# A minibinder against ATP synthase subunit delta

An isoleucine at the end of a helix marks this site on ATP synthase subunit delta from Malacoplasma, offering both a hydrophobic side chain and a backbone open to hydrogen bonding. Further isoleucines lie beside it, bordered by asparagines, lysines and glutamates.

Target sequence, possibly one domain of the protein: MNLTSQIHEYASALYSIALENDKKFVDDVQDVFLAFKNNNEIISILSSLNLSKNERKKIVGKIFNNEINKLIINFMYLLIDNEFFENIILIIKDFFKIFDEEKQILHVKIYTPFALDENQLSKILELIKIKTKKELVYDIIIDPALIGGIKITYNNNVLDFSIKGKINSLKDKLHNINEGGER

Starting 68-residue minibinder: SAVERLRKFKDSDDPTMRKLVQFILRQLAKPNPDKKIVKRLLQFLIDEFPEEELREASREGIRRLDGQ

In silico complex, binder last:
Amino acid sequence: MNLTSQIHEYASALYSIALENDKKFVDDVQDVFLAFKNNNEIISILSSLNLSKNERKKIVGKIFNNEINKLIINFMYLLIDNEFFENIILIIKDFFKIFDEEKQILHVKIYTPFALDENQLSKILELIKIKTKKELVYDIIIDPALIGGIKITYNNNVLDFSIKGKINSLKDKLHNINEGGER
Amino acid sequence: SAVERLRKFKDSDDPTMRKLVQFILRQLAKPNPDKKIVKRLLQFLIDEFPEEELREASREGIRRLDGQ
């Protein structure tokens, strides 16, 4: 596995932990980034084979003095155990890149000829979330002039499900995204 | 001074002490040291090493940074 792929694996793991934690977790990762960005000599010390892994972990604990989430401390211990701490800055940069890409909000407008019940709305939103992997902010616009379907727009794109393309076209397109053998 | 007292330990046989003291000395030589990290590492020296001269020099270093 090359260096870039290893960095991305660690960054993805940190991102997965961040999803299960509050906003302070991300602020704490930023604090770690700033601590090491301005002190590259500390990175060198924490990567030095002249110091035992236990001593390096003690130094990490003292630098942050219980001011950051323990899961982030444990993540740094993992990097020390795997002798990968020298890449901490690149890992955190890739973490923020993943964070920004995955937290983009998609604005969706759902045009329907009549009110959707909660079940119908939830199913439509879930399918859009699976396809786009975005957080959704949505508006429902009732348009009695629509014939035989639902029209969904996001950004400047329009998906036309009215008339002949209504339920079957939506099902087929969203099924093919999940069943095309690219899972 | 805290700097001269710490300099006695810059060539310590203990690699942790040696590397940390050298880093702290380089930081203290800067016009704008990273006071938070340096104080934390001075406290590490106090907590982890029994040498009283090192502990006293480290406490003096912390006081100097707190007075800045």
């Amino acid at each position: 596995m090359n260096l870039t792929s290893q960095i991305h694996e660690y960054a993805s793991a940190l991102y997965s932990i961040a999803l299960e934690n509050d906003k302070k977790f991300v602020d704490d990762v930023q604090d770690v980034f700033l601590a090491f960005k301005n002190n590259n000599e500390i990175i060198s010390i924490l990567s030095s084979l002249n110091l035992s892994k236990n001593e390096r972990k003690k130094i990490v604990g003292k630098i942050f003095n219980n001011e950051i989430n323990k899961l982030i401390i444990n993540f740094m211990y993992l990097l020390i155990d795997n002798e990968f701490f020298e890449n901490i800055i690149l890992i955190i940069k890739d973490f923020f890149k993943i964070f920004d890409e995955e937290k983009q909000i998609l604005h969706v407008k759902i045009y329907t000829p009549f009110a959707l019940d909660e079940n119908q709305l939830s199913k439509i939103l879930e399918l859009i979330k699976i396809k786009t992997k975005k957080e959704l902010v949505y508006d429902i616009i009732i348009d009695p002039a629509l014939i035989g379907g639902i029209k969904i727009t996001y950004n400047n794109n329009v998906l036309d499900f009215s008339i002949k393309g209504k339920i079957n076209s939506l099902k087929d397109k969203l099924h093919n995204i999940n069943e095309g053998g690219e899972r | 001074s805290a700097v001269e007292r710490l300099r006695k330990f810059k060539d310590s046989d203990d690699p942790t002490m040696r590397k940390l003291v050298q880093f702290i000395l380089r930081q203290l030589a800067k016009p704008n040291p990273d006071k938070k990290i340096v104080k934390r590492l001075l406290q590490f020296l106090i907590d982890e090493f029994p040498e009283e001269e090192l502990r006293e020099a480290s406490r003096e270093g912390i006081r100097r940074l707190d007075g800045q």

All structures and effects described here are computed by prediction, not measured. Each mutant is made from the best design so far and compared with it, and replacements always refer to the binder.

## The surface from Leu51 to Ile63 of the target

T16Y ranks lower. Binder Thr16, in helix 2, rests against target Leu51 and hydrogen-bonds to target Glu55. With tyrosine there is no reliable model of the complex, perhaps because the ring is too large for a spot that suits a short hydroxyl side chain.

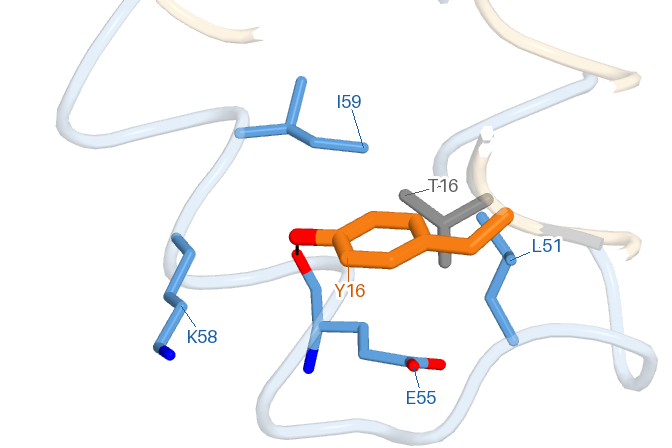
T16Y near target Leu51 and Glu55, with the old side chain gray, the new one orange and target residues blue. Throughout, dashed lines are the polar contacts of just the one model drawn; the text counts only contacts that most of the models share.

With L41S, the design ranks far lower. Binder Leu41, in helix 3, lies against target Ile63, and the serine mutant cannot be placed with confidence. A small polar group probably leaves this hydrophobic surface poorly covered.

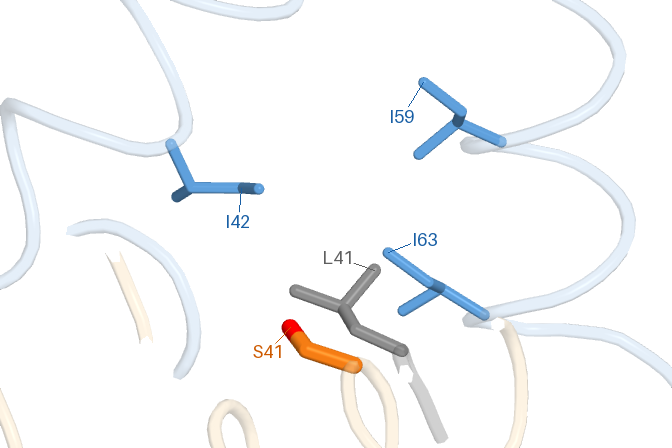
L41S with target Ile42, Ile59 and Ile63.

R40N/F49K ranks higher and becomes the best design so far. Binder Arg40, in helix 3, reaches target Lys62, Asn65 and Glu67, while asparagine keeps only its contact with Ile63 and the hydrogen bond to that residue's backbone. In the binder loop after helix 3, Phe49 has no steady partner, but Lys49 forms a salt bridge with target Glu55, against which binder Thr16 now also packs. Either replacement could account for the gain.

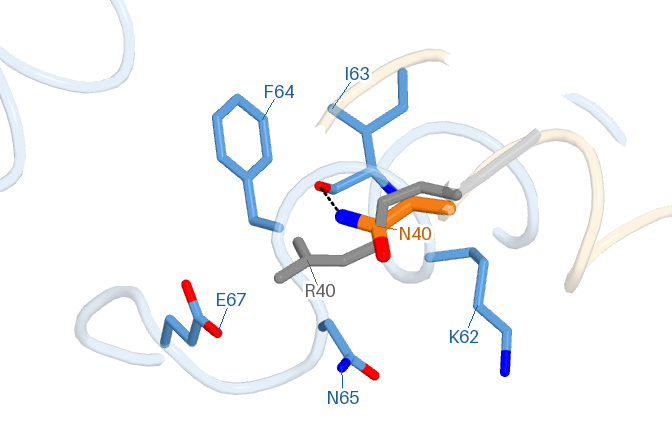
R40N with target Lys62, Ile63, Asn65 and Glu67.

F44Y also ranks higher and is carried forward. Both rings, projecting from binder helix 3, lie across target Lys58, Ile59 and Lys62. A hydroxyl may suit the charged surroundings, but the unchanged contacts do not explain the improvement.

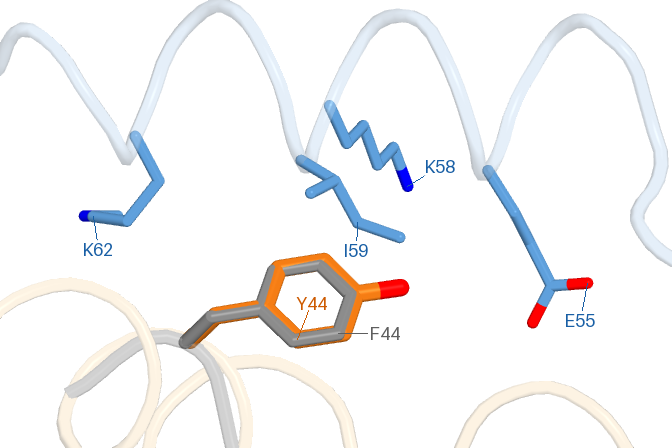
F44Y among target Glu55, Lys58, Ile59 and Lys62.

## Target Asn39 and the neighboring isoleucines

The mutant F23N/D34H ranks far lower. Binder Phe23, in helix 2, covers target Asn39, Glu41 and Ile42, and the binder's loop residue Asp34 hydrogen-bonds to Asn39. No dependable arrangement emerges for the mutant, and the loss of the ring cannot be separated from that of the carboxylate.

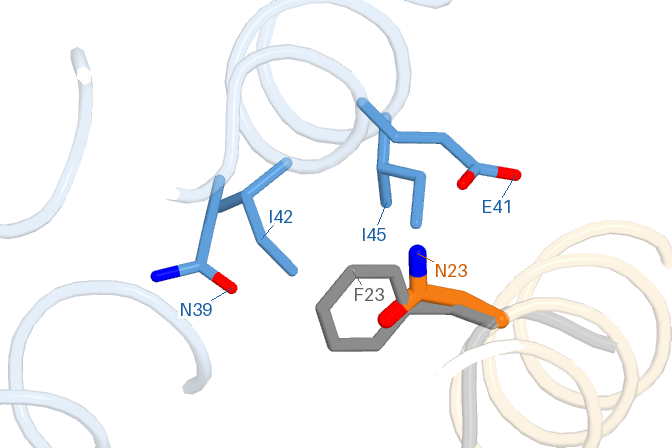
F23N laid onto the earlier design's pose, with target Asn39, Glu41, Ile42 and Ile45.

I37V ranks lower. Binder Ile37, in helix 3, fits against target Ala35, Asn39 and Ile63, whereas valine only grazes Asn39, Ile42 and Ile63. Being one carbon smaller, it seems unable to fill the space.

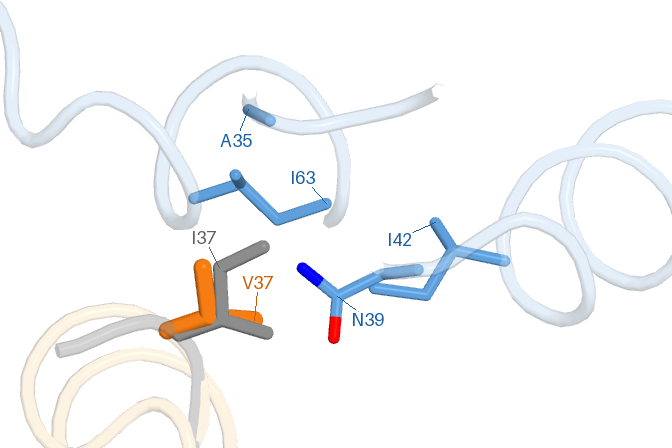
I37V with target Ala35, Asn39, Ile42 and Ile63.

After N40F, the design ranks far lower. Binder Asn40 hydrogen-bonds to the backbone of target Ile63, and the phenylalanine mutant yields no trustworthy complex. Asparagine and the original arginine can both donate a hydrogen bond, so the likely problem is a rigid ring that cannot.

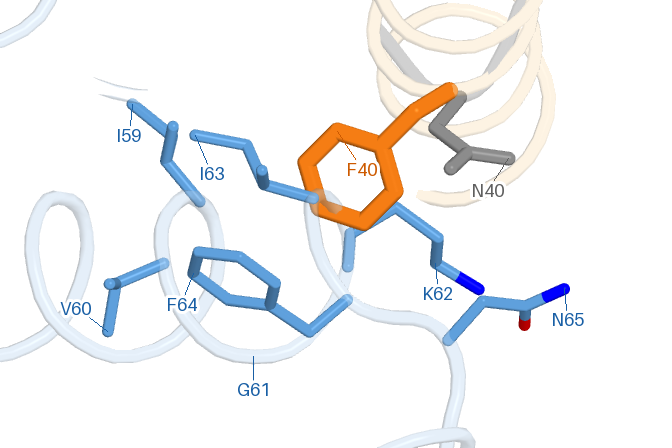
N40F laid onto the earlier design's pose, beside target residues Ile59 to Asn65.

## The charged rim

Y44R/K49R ranks far lower. It alters both the binder ring lying on target Lys58, Ile59 and Lys62 and the lysine paired with target Glu55, leaving the binder's placement uncertain. Arg44 would put positive charge beside the target lysines, a plausible cause, though Arg49 may contribute.

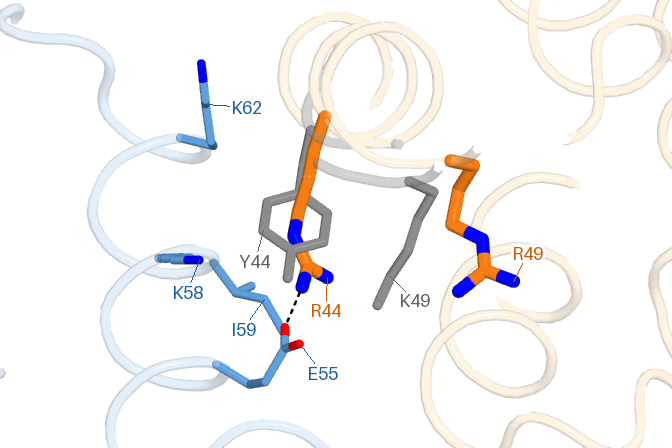
Y44R and K49R with target Glu55, Lys58, Ile59 and Lys62.

R26M/E48G likewise ranks far lower. In binder helix 2, Met26 touches target Glu41 but cannot make the salt bridge that Arg26 does. In helix 3, Gly48 gives up the bridge from Glu48 to target Lys58 and may also loosen the helix. Binder Ile37 loses target Asn39, and a new hydrogen bond from binder Tyr44 to target Glu55 does not make up the difference.

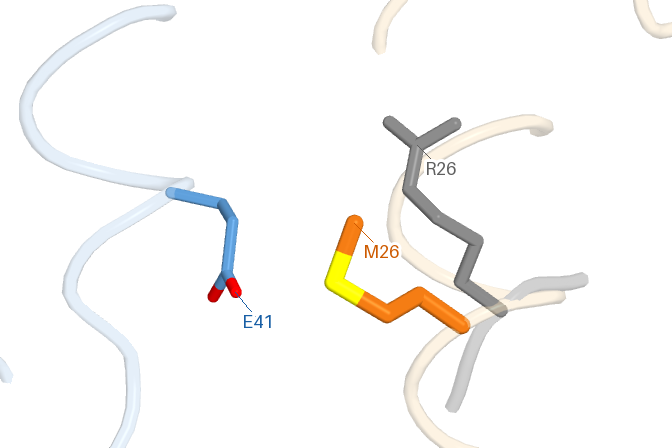
R26M beside target Glu41.

E48D ranks lower. Binder Asp48 still forms the salt bridge with target Lys58, so the contacts offer no clear reason. Aspartate's shorter reach or weaker preference for helices may be responsible.

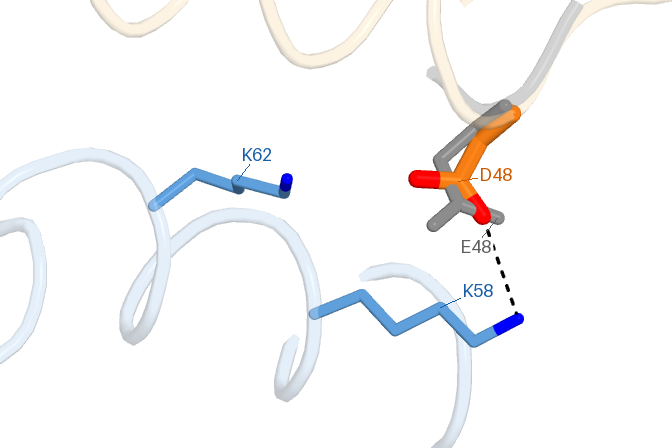
E48D near target Lys58 and Lys62.

For K36L/L41A, the result is a design that ranks far lower. Both helix 3 positions lose their partners: binder Lys36 its salt bridge to target Glu67, and binder Leu41 its contact with target Ile63. Binder Leu20 also comes away from target Ile45. This agrees with L41S in suggesting that position 41 needs hydrophobic bulk, although the lost bridge may matter too.

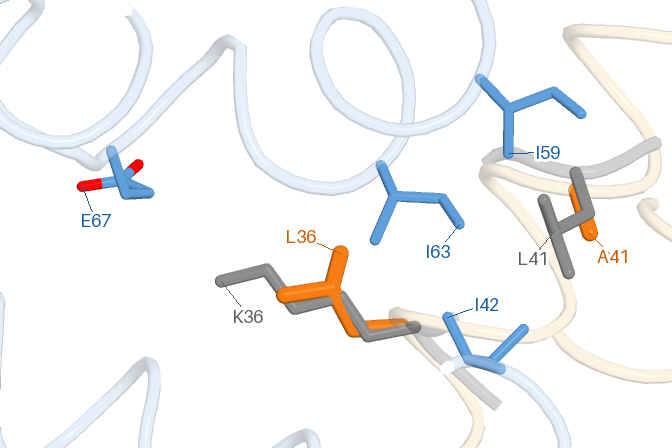
L41A and K36L with target Ile42, Ile59, Ile63 and Glu67.

## Target Ile45, Asn39 and the Lys58 helix

K19E ranks higher and joins the best design so far. Binder Lys19, in helix 2, touches target Ile45, Ser48 and Leu51, while glutamate keeps only Ile45. With no new contact to explain the gain, one possibility is that lysine's length or charge is unfavorable here.

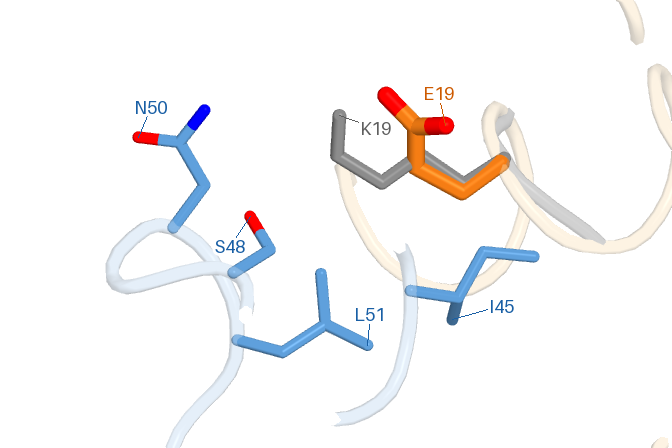
K19E with target Ile45, Ser48, Asn50 and Leu51.

D34N/E48D ranks far lower. Binder Asn34 loses the hydrogen bond that aspartate makes to target Asn39, and binder Asp48 hardly reaches target Lys58. Binder Phe23, Gln27 and Ile37 all lose Asn39 as well. E48D alone cost less in an earlier design, which suggests that Asp34 helps hold this cluster together.

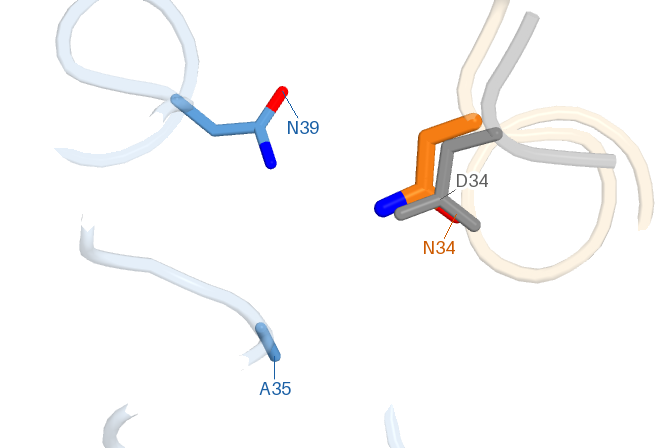
D34N beside target Ala35 and Asn39.

E19Q ranks about level, and Glu19 stays. Binder Gln19 keeps target Ile45 and adds a hydrogen bond to target Ser48, while binder Ile37 slips off target Asn39. Since a neutral amide serves as well as the acid, the gain from K19E probably owes more to removing lysine than to adding negative charge.

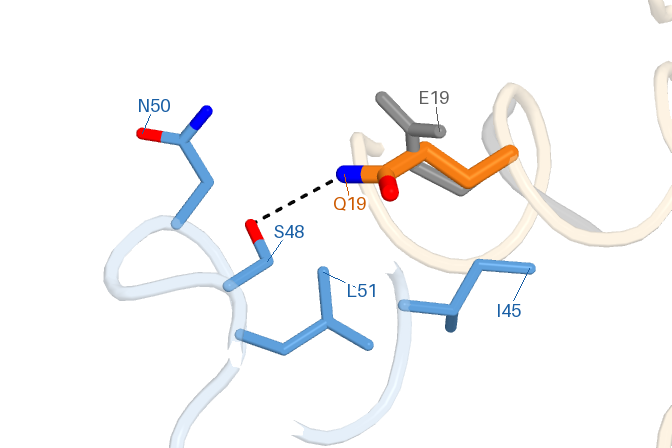
E19Q with target Ile45, Ser48, Asn50 and Leu51.

With Y44N, the mutant ranks far lower. Binder Tyr44 spans target Lys58, Ile59 and Lys62, and without it the prediction settles on no convincing complex. Asparagine is presumably too small and polar to cover the isoleucine and the lysines' hydrocarbon stems.

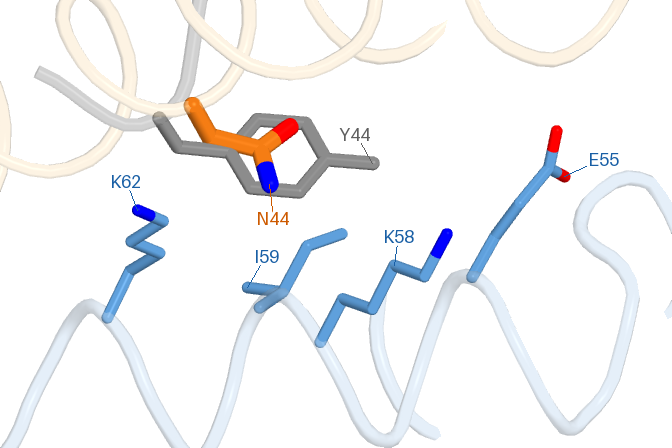
Y44N among target Glu55, Lys58, Ile59 and Lys62.

R26H/Y44W ranks lower. Binder position 26 makes only marginal contact with target Glu41, as either arginine or histidine. Binder Trp44 keeps the tyrosine's partners and extends to target Glu55, but binder Asn40 stops packing against target Ile63. The larger ring may shift helix 3, though neither replacement is tested alone.

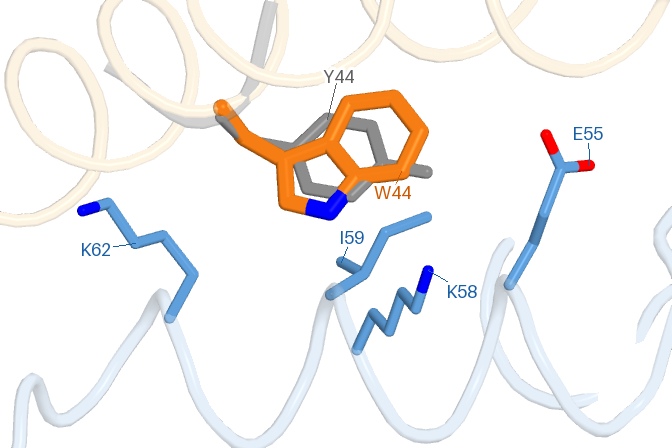
Y44W among target Glu55, Lys58, Ile59 and Lys62.

The combination E19Q/E48K ranks lower. Binder Gln19 again hydrogen-bonds to target Ser48, while binder Lys48 pairs with target Glu55 in place of Lys58. Binder Tyr44 gains a hydrogen bond to Glu55, but binder Thr16 loses its own, along with its contact to target Leu51. As E19Q alone makes little difference, the charge reversal at position 48 is the likelier cause.

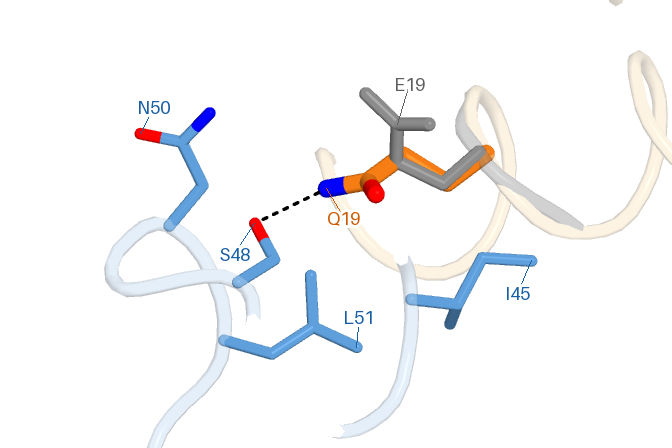
E19Q beside target Ile45, Ser48, Asn50 and Leu51.

## The whole interface

The best design overall carries K19E/R40N/F44Y/F49K. It ranks far higher than the starting design, and its interface is predicted with confidence.

Final sequence: SAVERLRKFKDSDDPTMRELVQFILRQLAKPNPDKKIVKNLLQYLIDEKPEEELREASREGIRRLDGQ

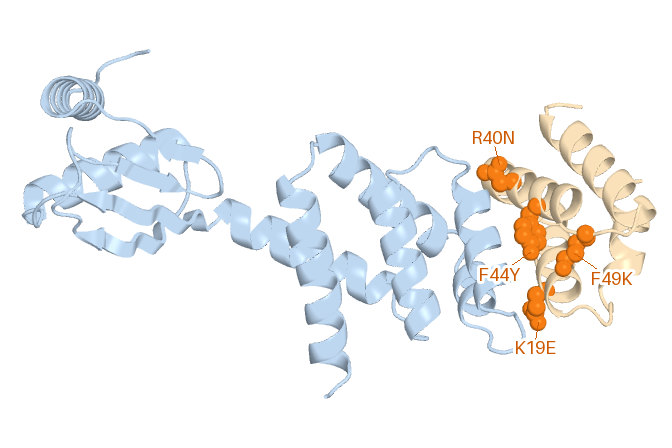
The final complex, with the target pale blue, the binder pale orange and side chains that differ from the start as orange spheres.

The predictions favor close hydrophobic coverage of the target's isoleucines, supplied by binder Leu20, Phe23, Ile37 and Leu41, with an aromatic ring at position 44 over target Lys58, Ile59 and Lys62. Tyrosine does best among the residues tried there.

Around this core, they favor binder Thr16 at target Glu55, Asp34 at target Asn39, and a hydrogen-bond donor such as Asn40 at the backbone of target Ile63. Binder position 19 does better with glutamate or glutamine than with lysine. On the rim, binder Glu48 is the preferred partner for target Lys58, and the best design also pairs binder Lys36, Asp47 and Lys49 with target Glu67, Lys62 and Glu55, respectively, though their separate contributions are unknown.

The models argue against shrinking binder positions 37, 41 or 44, placing aromatic rings at 16 or 40, and shortening or reversing the acid at 48.